The binder covered a long stretch of the F-box protein At1g70590, from a flowering plant. This surface ran across a series of helices that mixed hydrophobic, polar and charged side chains, and took in a largely looped segment near the target's N-terminus.

Target sequence: MKQRTWPCRSEGSRFSSLSFLKPHDKDKRSRISSINKATAKSTTSSRSSSSSSSSRPPSNEFGDFSMLPYDILMKIAAPFSHPNLQAASLVCKSWRDALKPLRESMLLIRWGKKYKHGRGGVRANLDKALDSFLKGAMRGSTLAMVDAGLVYWERGEKEKAVNLYRRASELGDAVGQCNLGIAYLQVQPSNPKEAMKWLKQSAENGYVRAQYQLALCLHHGRVVQTNLLEATKWYLKAAEGGYVRAMYNISLCYSVGEGLPQNRKLARKWMKRAADHGHSKAQFEHGLALFSEGEMLKSVLYLELAERGGEAAATPVKEVVHQQLSATFGGQAVHHAIHQANNWRPLPVTR

Starting sequence of the 94-residue minibinder: DFFLDLLKRLYDSNSDSSRIVLEFLILRGPFRIDDEEKREKMIRAIYKILGKGLSFEEFKKKILEGKEEKKEYLKRQFDYDDIEDYYNFNPDYR

Nothing here was measured: both the structures and the effects on binding came from computation. Each variant was built from, and compared with, the best design so far, called the working design.

## Variant 1: R76K and D92S

When it came to R76K and D92S, predicted binding got worse. R76, in the binder's fourth helix, had rested against target R4, and D92, in its tail, against target K113. Neither replacement kept a steady contact, perhaps because lysine reaches less far and serine lacks a charge to attract K113. Both mutations were dropped.

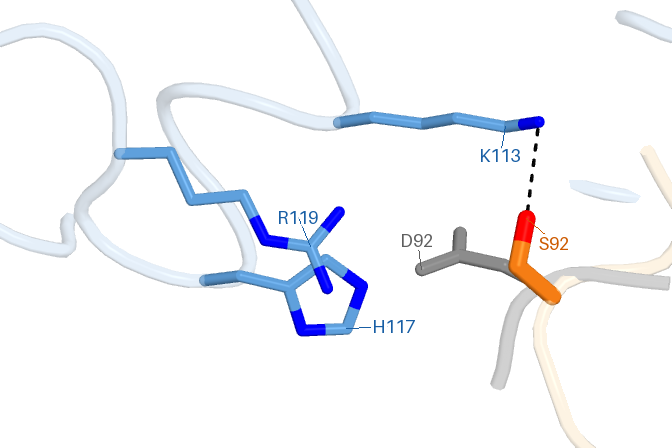
D92S near target K113, H117 and R119, with the old side chain gray, the new one orange and target residues blue. The close-ups each come from a single predicted structure, whose polar contacts are dashed; the text follows the consensus of the predictions, so the two can differ.

## Variant 2: F2Y and Y87F

Taken together, F2Y and Y87F appeared to favor binding in the model. In the first helix, Y2 kept the packing against target G294 and M296, and added a hydrogen bond to the backbone of target F291. In the fifth helix, F87 gave up tyrosine's hydrogen bonds but stayed among target L150, W153, Y165 and I182, a largely hydrophobic pocket that plausibly suited a plain ring. Either mutation could have supplied the gain, and both entered the working design.

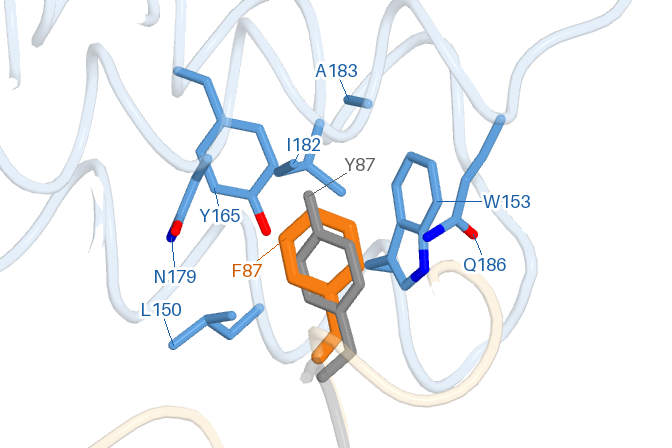
Y87F among target L150, W153, Y165, N179, I182, A183 and Q186.

## Variant 3: L4F and P91Y

With L4F and P91Y adopted, the target was predicted to be held far more weakly. Binder position 4 made no steady contact before or after, and tail position 91 only grazed target R209 either way. The binder shifted, but these contacts did not explain the size of the loss. Neither mutation was kept.

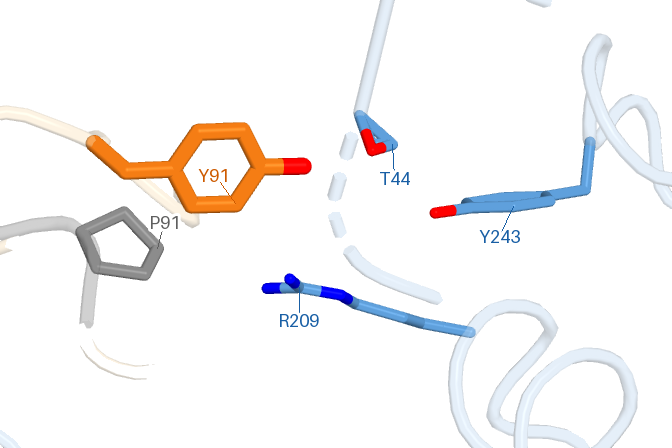
P91Y near target T44, R209 and Y243, with the old binder laid onto the new pose.

## Variant 4: Y2F and Y86F

Y2F and Y86F were worth a look because they greatly impaired predicted binding. The binder had no reliable placement, so new contacts could not be read. Each mutation removed a hydroxyl: Y2 had hydrogen-bonded to the backbone of target F291, and Y86, in the fifth helix, to target N179 while packing on C178 and I182. Losing these polar anchors may have mattered, and both tyrosines stayed.

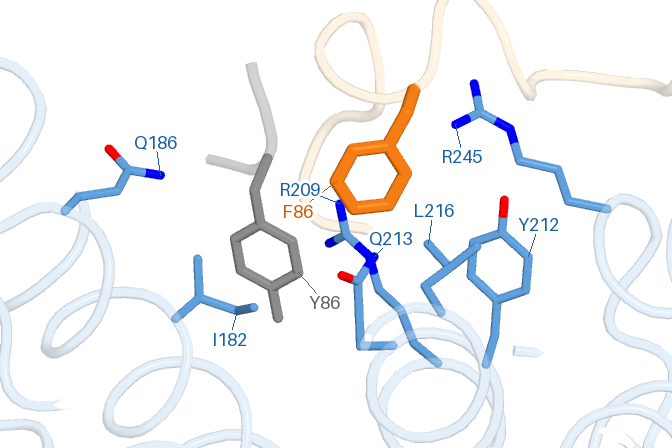
Y86F laid onto the earlier pose, near target I182, R209, Y212 and Q213.

## Variant 5: Y2F and L10V

The Y2F and L10V variant was built from the working design, and was predicted to bind about as well. F2 lost the hydrogen bond to target F291, while V10, in the same helix, packed on target F291 and V320 in a shifted pose; leucine had only brushed V320. The effects may have cancelled, but tolerance of F2 here pointed toward Y86F as the likelier problem in variant 4. The working design stood.

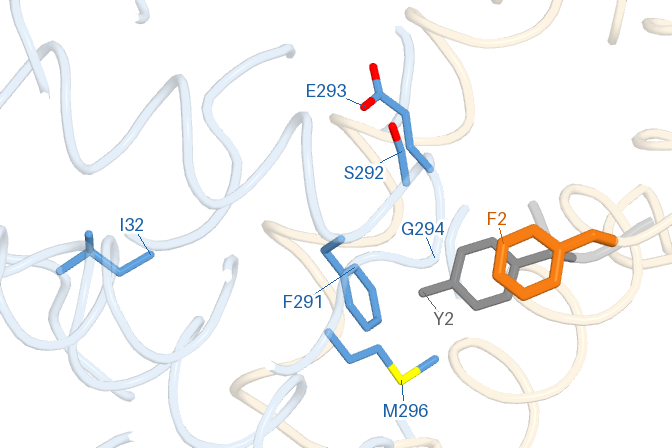
Y2F beside target F291, S292, E293, G294 and M296.

## Variant 6: F59M and F78E

When F59M and F78E were put into the binder, predicted affinity fell sharply, and no dependable pose emerged. F59, in the fourth helix, had packed on target F20, and loop residue F78 had nestled against target H219, N249, L252 and C253. Burying a carboxylate in place of a ring is usually costly, making F78E a plausible cause, though F59M also removed a ring. Both were discarded.

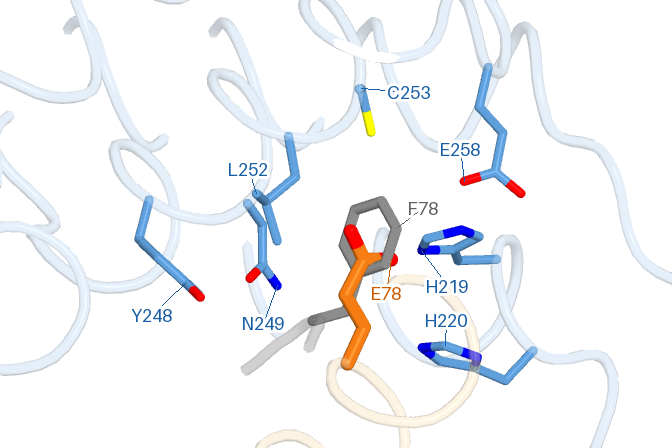
F78E near target H219, N249, L252 and C253.

## Variant 7: D12R and D92V

As for D12R and D92V, predicted binding got much worse, with the binder's position left uncertain. D12, in the first helix, had no steady contact, and D92 had hydrogen-bonded to target K113 through its backbone, which valine could in principle also do. As in variant 1, the loss of negative charge near K113 may have contributed. Both aspartates were retained.

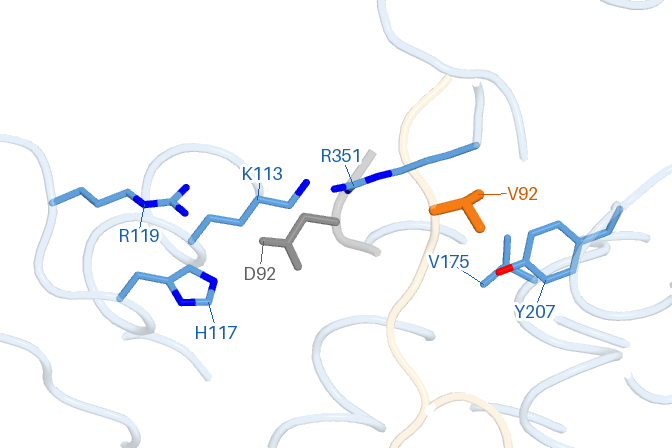
D92V laid onto the earlier pose, near target K113, H117 and R119.

## Variant 8: F59Y and F87Y

As a pair, F59Y and F87Y appeared to disfavor binding strongly in the model. The pose moved, Y59 lost hold of target F20, and Y87 touched only L150 in the target's pocket. Tyrosine had fitted that pocket in the starting design, so a simple clash was an unlikely explanation. Position 59 had now changed in two poor variants, hinting that it preferred phenylalanine. Neither mutation went forward.

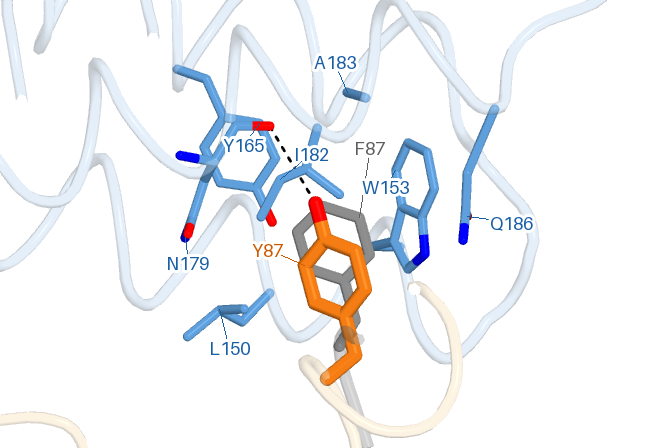
F87Y with target L150, W153, Y165 and I182.

## Variant 9: S17V and Y93P

Once S17V and Y93P were introduced, the predicted hold on the target was far weaker, and no trustworthy pose remained. S17, in the second helix, had packed on target P316, while Y93, in the tail, only skimmed target R351. Valine is a poor helix former and proline restricts the backbone, but such light contacts left the cause unclear. The pair was rejected.

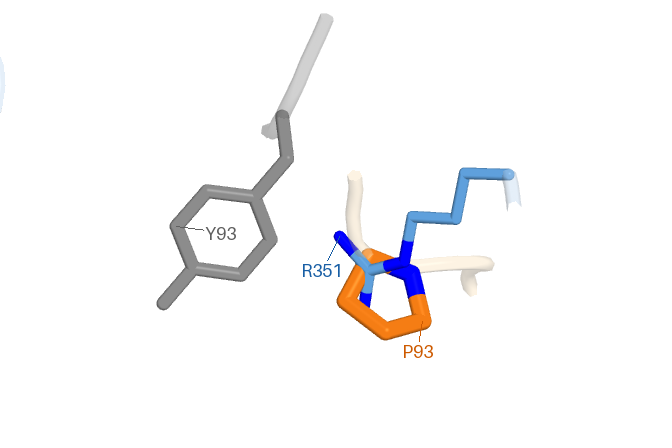
Y93P laid onto the earlier pose, near target R351.

## Variant 10: N14M and Q77V

N14M and Q77V merited attention because they severely impaired predicted binding, leaving the binder without a credible placement. Loop residue N14 had lain against target P23, and Q77 had hydrogen-bonded through its backbone to target Y248. A branched valine at the end of the fourth helix might have disturbed that geometry, though the methionine could equally have been responsible. Both were set aside.

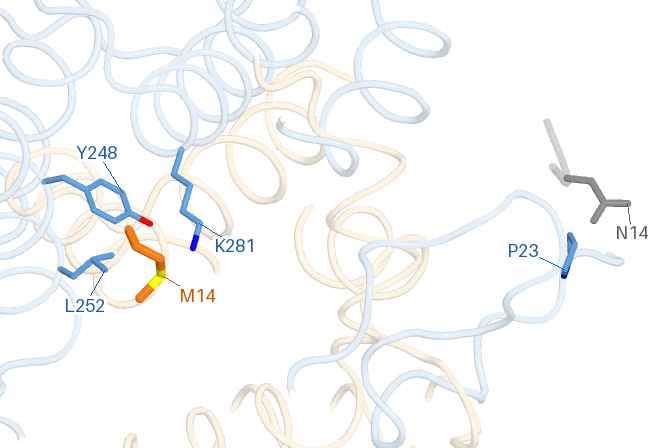
N14M laid onto the earlier pose, with target P23, Y248, L252 and K281.

## Variant 11: D1Y and L4F

The D1Y and L4F variant, made from the working design, was the weaker predicted binder. Neither of these N-terminal positions touched the target steadily before or after, so direct contacts offered no explanation. L4F had now appeared in two losses, though never alone. The working design was unchanged.

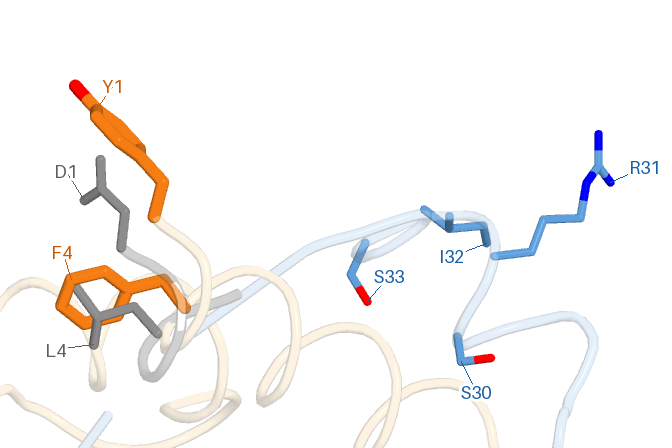
D1Y and L4F near target S30, R31, I32 and S33.

## Variant 12: K70Y and Q77R

When K70Y and Q77R went into the fourth helix, predicted affinity rose. Y70 packed on target F15, as lysine had, but offered one aromatic ring to another. R77 kept the backbone hydrogen bond to target Y248, and its long, positive side chain lay along target K281 and formed a salt bridge with target E311. Elsewhere, binder S17 gained a hydrogen bond to target E319. The credit could not be divided, and both mutations joined the working design.

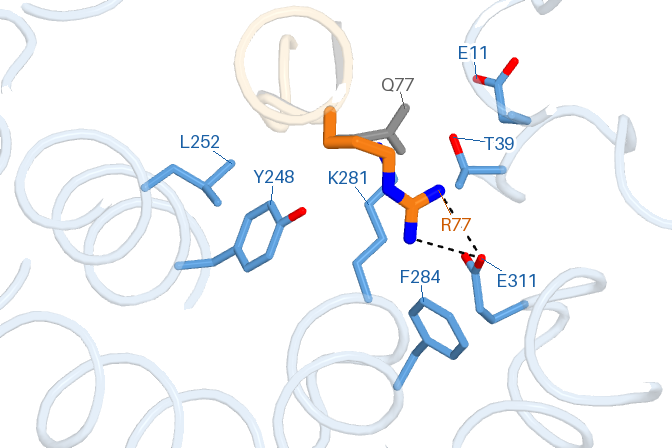
Q77R near target Y248, K281, F284 and E311.

## Variant 13: F3A and I26E

In the case of F3A and I26E, predicted binding got far worse. Binder F3 had packed on target S292, and I26, in the second helix, had lightly touched target L21. Both contacts vanished and the pose shifted. Removing hydrophobic side chains may also have loosened the binder's own helical packing. Neither mutation was carried forward.

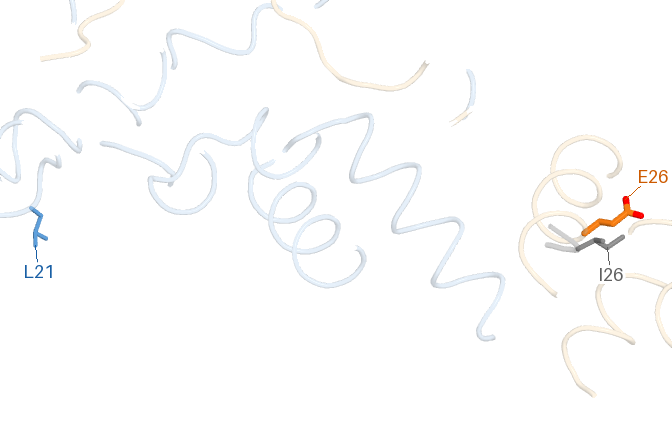
I26E near target L21.

## Variant 14: R77A and I83F

Taken jointly, R77A and I83F appeared to weigh heavily against binding in the model. A77 still made backbone hydrogen bonds but lost the salt bridge to target E311. F83, in the fifth helix, kept isoleucine's packing on target I182 and L185 and added Q186, yet the pose moved and nearby binder Y86 lost some contacts. The missing charge, the added bulk or both could have been responsible. R77 and I83 stayed.

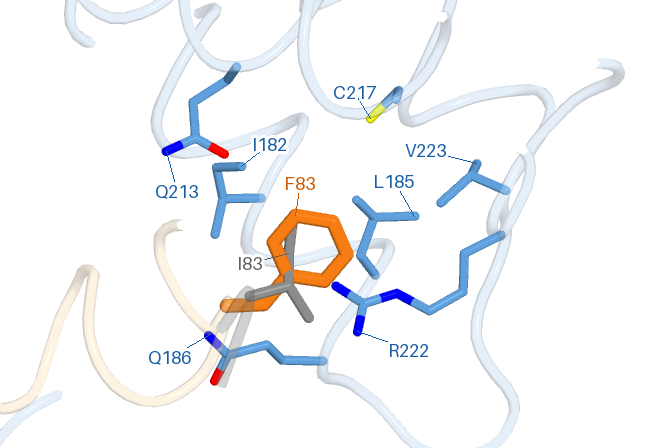
I83F beside target I182, L185 and Q186.

## Variant 15: S17E and I26V

With S17E and I26V in place, the target was predicted to be held about equally tightly. Binder E17 formed a salt bridge with target R9 but lost serine's hydrogen bond to target E319 and put a like charge beside it, possibly an even trade. V26 grazed target L21 just as isoleucine had. The pair was not adopted.

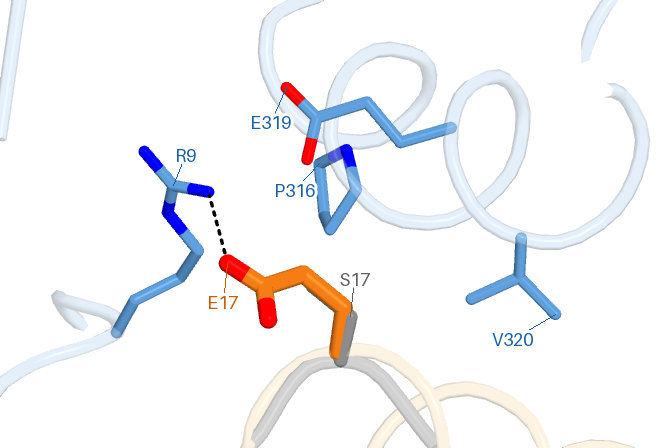
S17E among target R9, P316, E319 and V320.

## What the predictions favored

The best design overall was variant 12, carrying F2Y, K70Y, Q77R and Y87F. It was predicted to bind far better than the starting design, with a confidently modelled interface.

Final sequence: DYFLDLLKRLYDSNSDSSRIVLEFLILRGPFRIDDEEKREKMIRAIYKILGKGLSFEEFKKKILEGKEEYKEYLKRRFDYDDIEDYFNFNPDYR

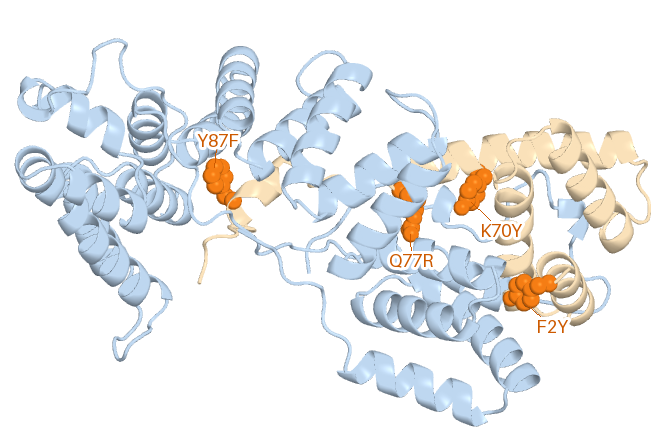
The final complex, with the target pale blue, the binder pale orange and the changed side chains as orange spheres.

The predictions favored aromatic side chains spread along the interface: binder F87 in the pocket around target W153, F78 against target L252 and C253, F59 on target F20, and Y70 on target F15. Tyrosine was favored at binder position 86, where it hydrogen-bonded to target N179, while its hydroxyl seemed less essential at position 2. Binder V21, F24 and L27 supplied further hydrophobic packing, though they were never varied.

Among charged residues, the predictions favored a long, positive side chain at binder position 77, reaching target E311. Binder D79 and D81, also untested, paired with target R245.

Changes to avoid included charge at binder positions 26 and 78, valine or alanine at 77, extra bulk at 83, replacement of F59, Y86 or D92, and new rings at positions 1, 4 and 91, which gained no contact. Because every mutation came with a partner, each of these preferences remained an inference.